Researcher: The target is 5-methylcytosine-specific restriction enzyme A from Bacillota, possibly a single domain.

Target sequence: MPNKDDFLKEIQKLLNGAKSKGASYIDINSGEVHRSLGGYPGKKHAMPSCCDAMYELMKDNDEIISAPQSGKGASLTIRYYI

Starting nanobody: QVQLVESGGGLVQAGDSLTLSCAASGRTSSIAAMGWFRQHPGKEREFVASILVFIDRTYYADSVKGRFTISRDDVKNMVYLQMNSLKPEDTAVYYCAAMDEVGPVRDIDVYDYWGQGTQVTVSS

Computed backbone of the complex, before any changes:
Amino acid sequence: MPNKDDFLKEIQKLLNGAKSKGASYIDINSGEVHRSLGGYPGKKHAMPSCCDAMYELMKDNDEIISAPQSGKGASLTIRYYI
Amino acid sequence: QVQLVESGGGLVQAGDSLTLSCAASGRTSSIAAMGWFRQHPGKEREFVASILVFIDRTYYADSVKGRFTISRDDVKNMVYLQMNSLKPEDTAVYYCAAMDEVGPVRDIDVYDYWGQGTQVTVSS
Repeated sequence: MPNKDDFLKEIQKLLNGAKSKGASYIDINSGEVHRSLGGYPGKKHAMPSCCDAMYELMKDNDEIISAPQSGKGASLTIRYYI
Repeated sequence: QVQLVESGGGLVQAGDSLTLSCAASGRTSSIAAMGWFRQHPGKEREFVASILVFIDRTYYADSVKGRFTISRDDVKNMVYLQMNSLKPEDTAVYYCAAMDEVGPVRDIDVYDYWGQGTQVTVSS
């Protein structure tokens, strides 16, 4: 089961990849990040830790494109500006 | 259902301050974000400011950044817009808006609930 540090590393990898491609932003979805590291969907998943990692990496100008009412769930999508 | 009621509008002179208030009632626990839009005569509503409920983040239109401040009182279900250094260009009807699910805060189409509007007039 991935932990928060695993999610932080994966998200940073995605951000670095977007930067190397010259992108001005990247939209990252929590469900997709968790699926890529495994353990989701399933009875025991770490979606709250995935979302916490995504929020931790947000900068002031980054935008939430979608989120569930609670702010943590598989629909969380953040636009990170590069 | 959610009902929104704005107050605090009026006629002021350039350089003055005003505070707008928005009272939310009904199923307010469903609200994920609240914001302010404004409509100049003959124009479409434009984004002014927004505040998220589940995380401490605020957003502002460039034209008001540094002059306007949005804030929220969780206990009273109130959102405020403090408007400082008002200019004639700020003259508009100001609308409170809210959304159940978070979408892009600058996108008028993602807001589910709207107030009736309050007029702000800034004379030179």

Modeller: All structures and binding outcomes here are predictions, with no measured affinities behind them.

Researcher: Numbering each chain sequentially, the first round changes binder L to Y at position 52, M to S at position 99 and G to P at position 103. What happens?

Modeller: L52 in CDR2 grazes target I64. In CDR3, G103 grazes target I64 and I65, while M99 has no steady partner. Predicted binding is weaker. No reliable pose emerges, so the cause is unclear.

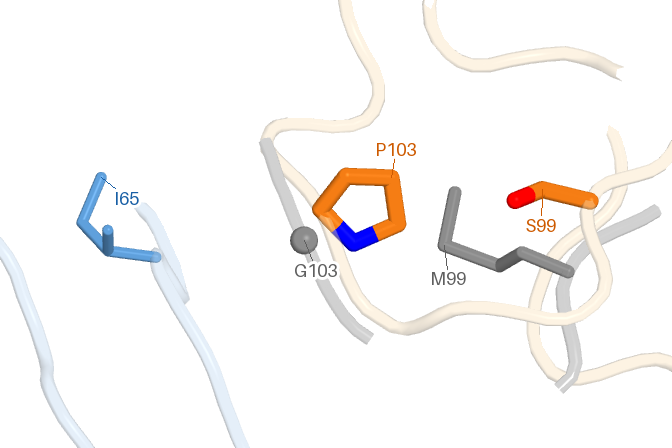
G to P at position 103 and M to S at position 99, with old side chains gray, new ones orange and target I65 blue. Here and below, any dashes link polar atoms that lie close in one sampled model; some don't hold up in repeat predictions, and the text doesn't count them.

Researcher: What about S to T at position 30, Y to W at position 59 and P to S at position 104?

Modeller: S30 in CDR1 brushes target Q69, Y59 hydrogen-bonds to the target's D62 backbone, and P104 rests on target I65. This is a much poorer predicted binder, with no dependable pose. Disturbing that bond or packing could explain it.

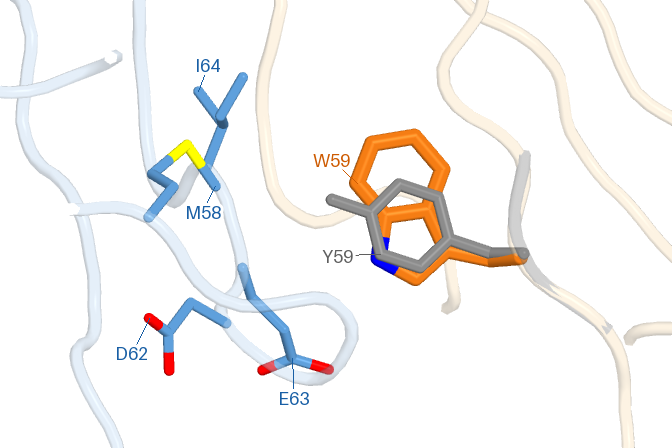
Y to W at position 59, overlaid on the reference pose, with target M58, D62, E63 and I64.

Researcher: And F to Q at position 54, E to V at position 101 and P to V at position 104?

Modeller: F54 lies against target Y55, I64, S70 and G71, E101 grazes target A67, and P104 meets target I65. Predicted binding is far weaker and placement uncertain, perhaps because nonpolar packing suffers.

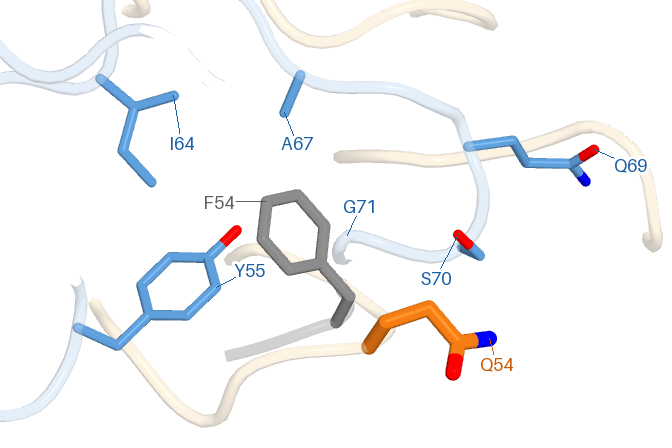
F to Q at position 54, with target Y55, I64, S70 and G71.

Researcher: R to Q at position 57, D to L at position 100 and E to W at position 101?

Modeller: R57 lies along target M58 and hydrogen-bonds to the K59 and D60 backbone. D100 and E101 skim target Q69 and A67, respectively. The variant is a far poorer predicted binder. Its pose is unresolved, but glutamine may lack arginine's reach.

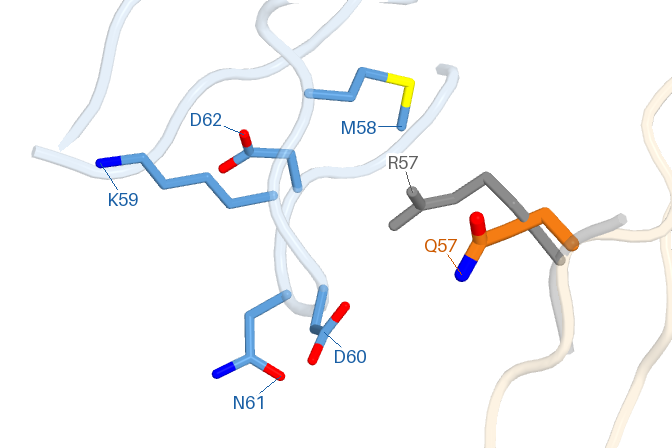
R to Q at position 57, with target M58, K59 and D60.

Researcher: How about L to Y at position 52, F to I at position 54 and V to L at position 110?

Modeller: L52 grazes target I64, F54 covers target Y55, I64, S70 and G71, and V110 has no lasting contact. Predicted binding is much stronger, making this the reference. Y52 now packs against target I64 and I54 against target S70, while binder I55 gains target I64 and G71. A backbone hydrogen bond with target Q69 passes from binder S29 to S30. CDR2 may fit better overall, though no single mutation can be credited.

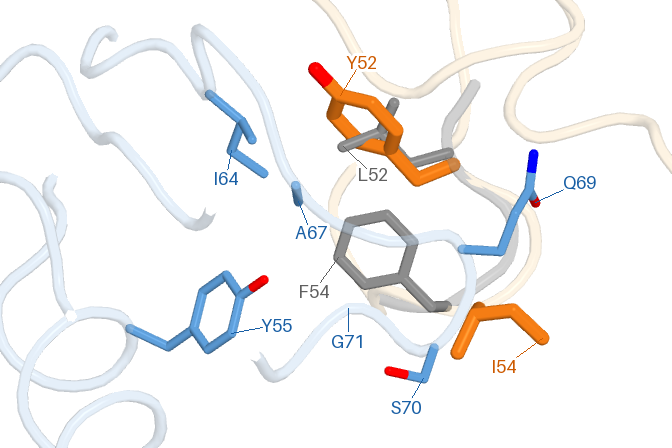
F to I at position 54 and L to Y at position 52, with target Y55, I64, S70 and G71.

Researcher: I to T at position 55, R to Q at position 57 and G to V at position 103?

Modeller: I55 sits against target Y55, I64 and G71, R57 engages target M58 and the K59 backbone, and G103 skims target I64 and I65. This makes a much poorer predicted binder. No pose is trustworthy, though smaller side chains at 55 and 57 plausibly sacrifice packing and hydrogen bonding.

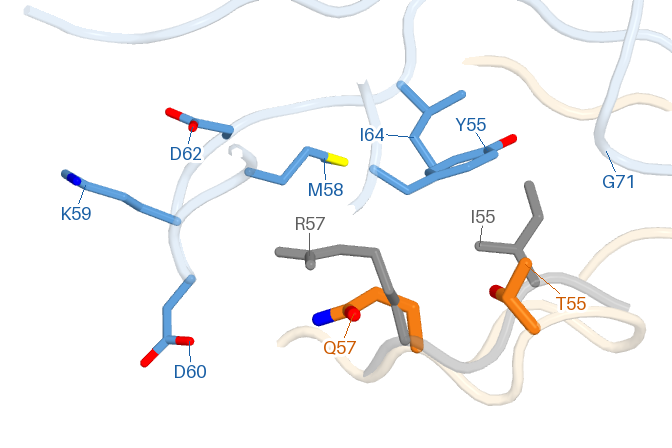
R to Q at position 57 and I to T at position 55, overlaid on the reference pose, with target Y55, M58, K59 and I64.

Researcher: A to F at position 32, I to Q at position 54 and V to M at position 102?

Modeller: A32 brushes target Q69, while I54 and V102 lean on target S70 and A67, respectively. Predicted binding is far weaker, without a clear pose. The larger side chains might crowd that target loop.

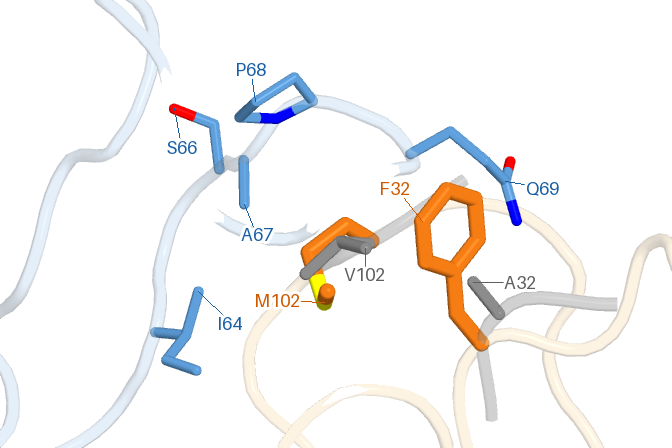
V to M at position 102 and A to F at position 32, with target A67 and Q69.

Researcher: What follows from I to L at position 55, D to E at position 100 and R to L at position 106?

Modeller: I55 contacts target Y55, I64 and G71. In this reference, D100 has a backbone hydrogen bond with target Q69, and R106 grazes target N61 and E63. The result is a much poorer predicted binder. L55 keeps only target Y55, E100 loses steady contact, and L106 skims target E63. Isoleucine's shape may matter, as may a positive charge near that glutamate.

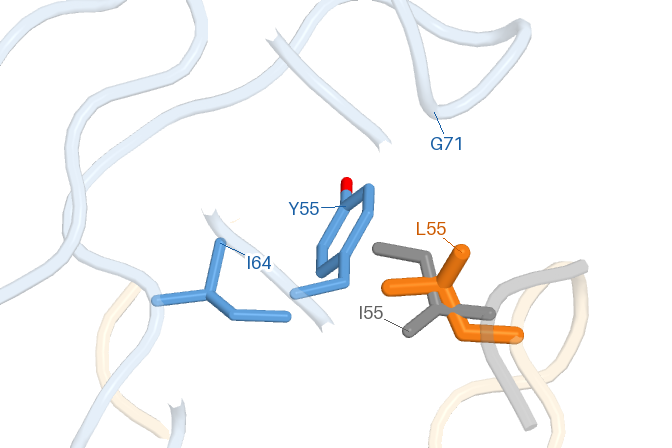
I to L at position 55, with target Y55, I64 and G71.

Researcher: S to T at position 30, Y to P at position 52 and R to L at position 57?

Modeller: S30 has a backbone bond with target Q69, Y52 meets target I64, and R57 engages target M58 and K59. Predicted binding is weaker. T30 keeps the bond, but P52 disengages and L57 makes only glancing contacts. Binder I54 shifts from target S70 to I64, and binder I55 loses target G71. A loosened CDR2 is the likely cause.

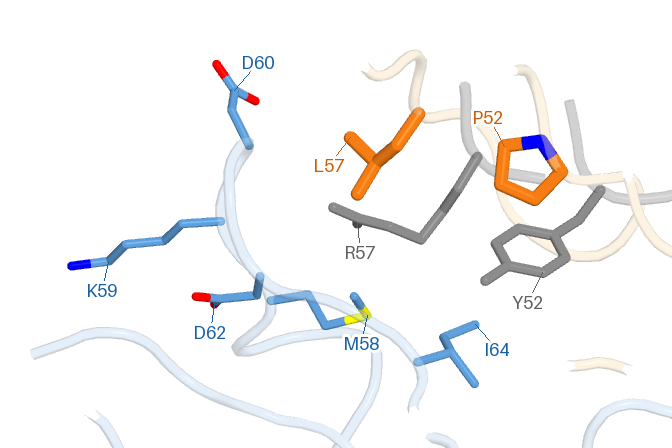
R to L at position 57 and Y to P at position 52, with target M58, K59 and I64.

Researcher: And I to F at position 54, G to P at position 103 and L to Y at position 110?

Modeller: I54 rests on target S70, G103 brushes target I64 and I65, and L110 has no steady partner. This is a far poorer predicted binder, with uncertain placement. Proline may restrict the CDR3 backbone unfavorably.

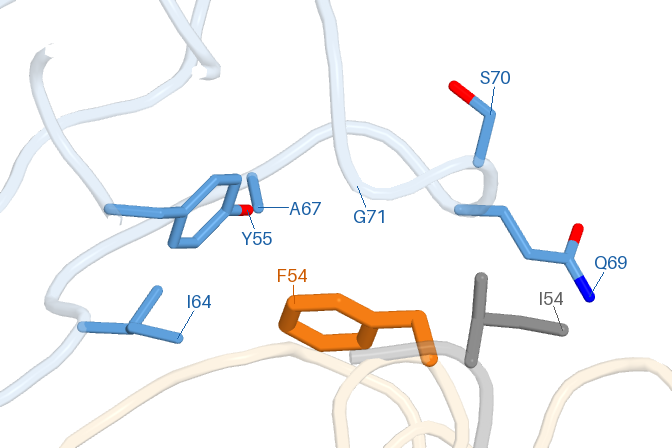
I to F at position 54, with target Y55, I64 and S70.

Researcher: I to L at position 55, Y to H at position 59 and G to L at position 103?

Modeller: I55 touches target Y55, I64 and G71, Y59 bonds to the target's D62 backbone, and G103 skims target I64 and I65. Predicted binding is much weaker. L55 misses target I64, H59 loses the bond, and L103 still only skims. Binder I54 gains target Q69, but binder R57 loses its bond to target K59. Histidine may be too short, and leucine again seems a poorer shape at 55.

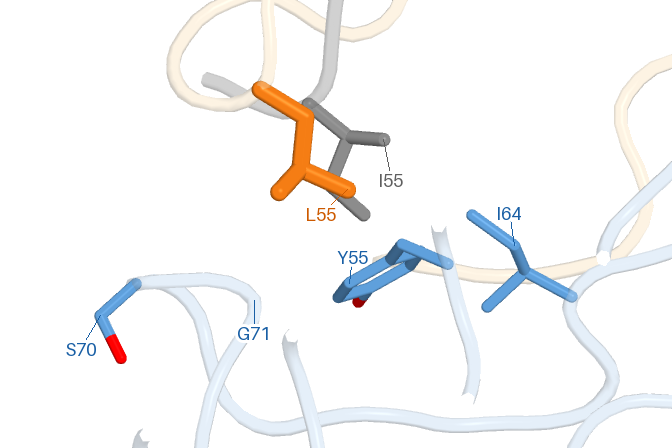
I to L at position 55, with target Y55, I64 and G71.

Researcher: What about V to W at position 53, P to R at position 104 and L to Y at position 110?

Modeller: Of these, only P104 has a steady partner, target I65. The variant is a poorer predicted binder. R104 keeps that packing and forms a salt bridge with target E63, but approaches the target's positive R79. Binder Y52 and R106 gain bonds to the target backbone, while contacts with target Q69, S70 and G71 are lost. Those losses may outweigh the gains.

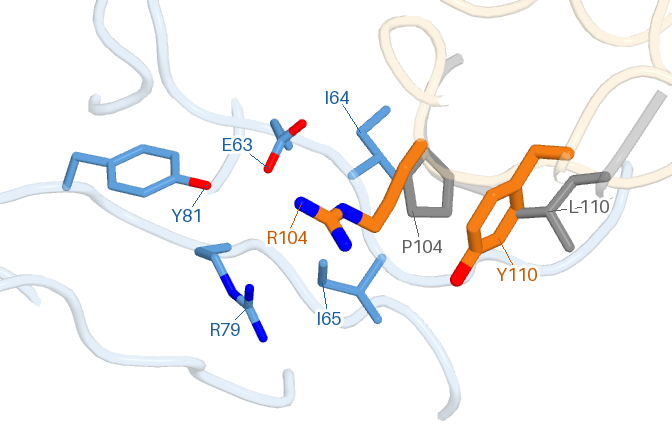
P to R at position 104 and L to Y at position 110, with target E63, I65 and R79.

Researcher: S to K at position 30, A to H at position 32 and Y to F at position 52?

Modeller: S30 bonds with target Q69, which A32 grazes, and Y52 lies on target I64. Predicted binding is far weaker. Without a reliable pose, crowding by the larger CDR1 residues is only a guess.

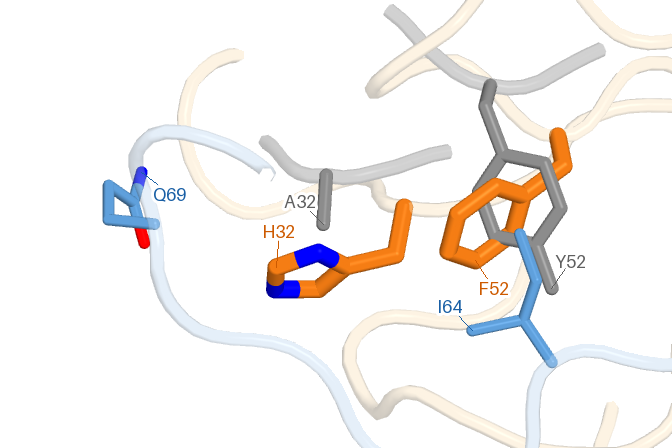
Y to F at position 52 and A to H at position 32, with target I64 and Q69.

Researcher: S to T at position 30 and I to S at position 54?

Modeller: S30 has its backbone bond with target Q69, and I54 meets target S70. This is a better predicted binder and becomes the reference. T30 merely brushes target Q69, S54 retains target S70, and binder R57 gains a bond to the target's D60 backbone. That bond may help, and bulk at 54 appears dispensable.

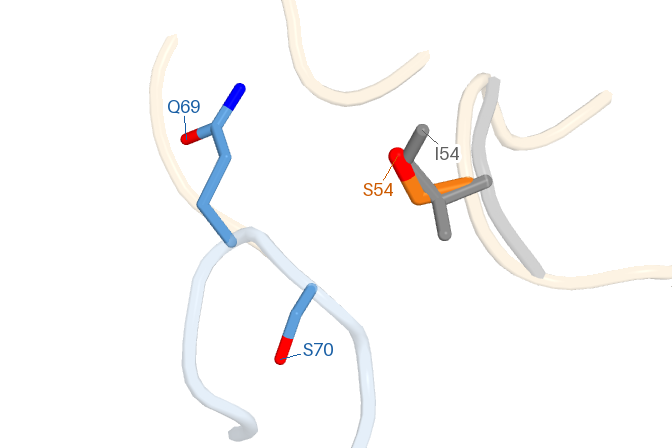
I to S at position 54, with target Q69 and S70.

Researcher: How about Y to Q at position 52, S to D at position 54 and Y to W at position 59?

Modeller: Y52 and S54 rest on target I64 and S70, respectively, and Y59 bonds to the target's D62 backbone. Predicted binding is much weaker, with no settled pose. Replacing both tyrosines may remove useful packing and bonding.

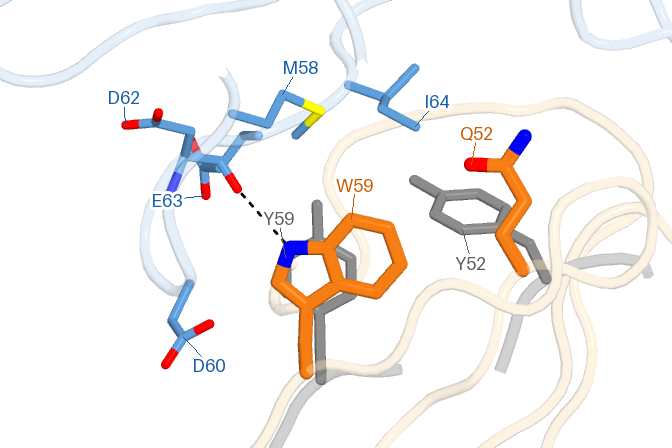
Y to W at position 59 and Y to Q at position 52, with target D62 and I64.

Researcher: V to S at position 53, S to I at position 54 and G to K at position 103?

Modeller: V53 lacks a steady partner, S54 touches target S70, and G103 grazes target I64 and I65. Predicted binding is stronger, so this becomes the reference. Contacts at those positions stay the same, but binder R57 adds a bond to the target's D62 backbone, and binder R106 bonds to target N61's backbone and side chain. The benefit may be indirect, through loop positioning.

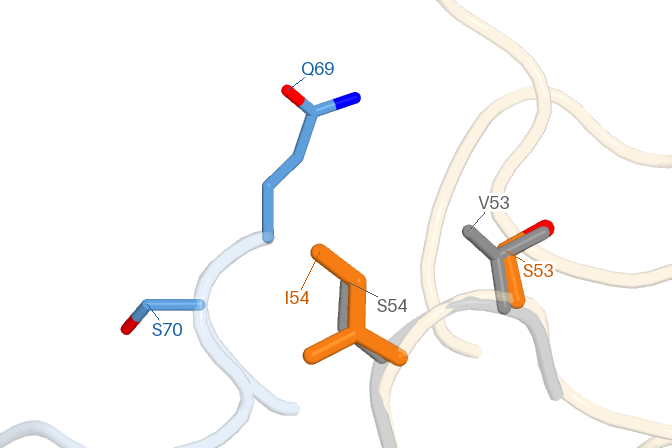
S to I at position 54 and V to S at position 53, with target Q69 and S70.

Researcher: And S to D at position 29, Y to R at position 52 and D to N at position 100?

Modeller: S29 and D100 brush target Q69, and Y52 meets target I64. This gives a far poorer predicted binder. The replacements keep those contacts, but binder I55 loses target Y55, and binder R57 loses its bonds to target D60 and D62. Arginine at 52 might unsettle its CDR2 neighbors.

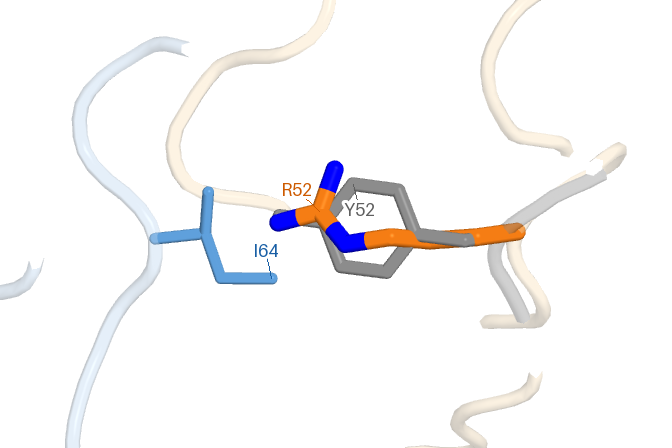
Y to R at position 52, with target I64.

Researcher: T to L at position 30, I to P at position 55 and P to I at position 104?

Modeller: T30 skims target Q69, I55 contacts target Y55, I64 and G71, and P104 sits on target I65. Predicted binding is much weaker. L30 disengages, P55 misses target G71, and I104 retains the packing. Binder Y52 gains a bond to the target's I64 backbone, while binder R106 loses one to target N61's side chain. Moving proline between loops may distort both.

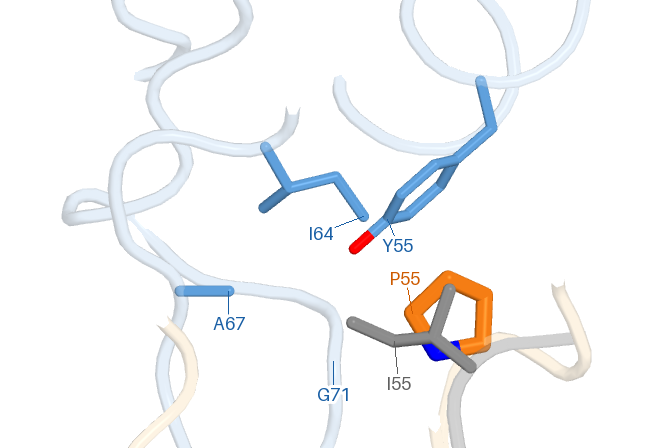
I to P at position 55, with target Y55, I64 and G71.

Researcher: T to I at position 30, I to F at position 54 and P to R at position 104?

Modeller: T30 grazes target Q69, I54 meets target S70, and P104 meets target I65. Predicted binding is about the same, so the reference stays. I30 still grazes, and F54 covers target Y55, I64 and G71, while binder I55 loses the latter two. R104 keeps target I65, forms a salt bridge with target E63 and bonds backbone to backbone with target I64, but sits near the like-charged target R79. Gains and costs may cancel.

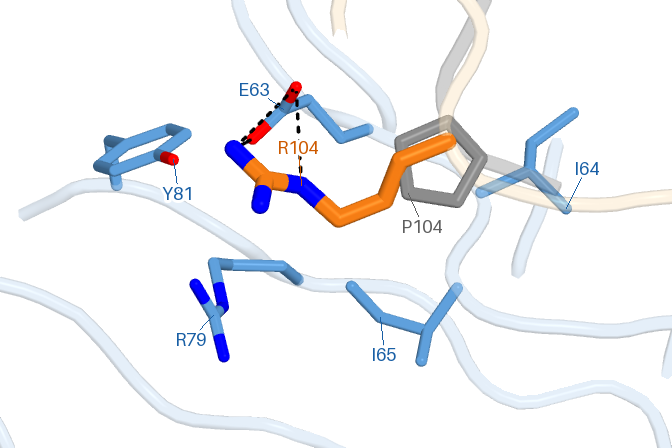
P to R at position 104, with target E63, I64, I65 and R79.

Researcher: Which design is best overall?

Modeller: The reference from round sixteen, a far better predicted binder than the start. It carries T30, Y52, S53, I54, K103 and L110: QVQLVESGGGLVQAGDSLTLSCAASGRTSTIAAMGWFRQHPGKEREFVASIYSIIDRTYYADSVKGRFTISRDDVKNMVYLQMNSLKPEDTAVYYCAAMDEVKPVRDIDLYDYWGQGTQVTVSS

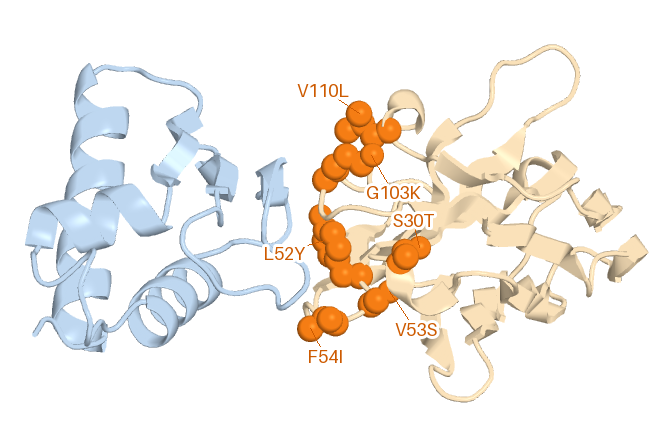
The final complex, with the target pale blue, the binder pale orange and side chains changed from the start as orange spheres.

Researcher: What does this target want from a binder?

Modeller: The predictions favor nonpolar packing around the target's I64 and I65 strand. Binder Y52 lays an aromatic side chain on target I64, and the branched binder I55 spans target Y55, I64 and G71. In CDR3, compact V102 meets target I64 and A67, and P104 meets target I65.

Alongside, they favor long hydrogen-bond donors: binder R57 and Y59 for the target backbone at K59, D60 and D62, and binder R106 for target N61 and the acidic E63. Binder position 54 is more tolerant, accepting isoleucine or serine against target S70.

They argue against replacing binder Y52, I55, R57 or Y59, adding bulk at 32, or putting proline at 103, and an extra salt bridge from 104 brings no net gain in the combinations tried. Because the mutations come in groups, each single-position preference remains an inference.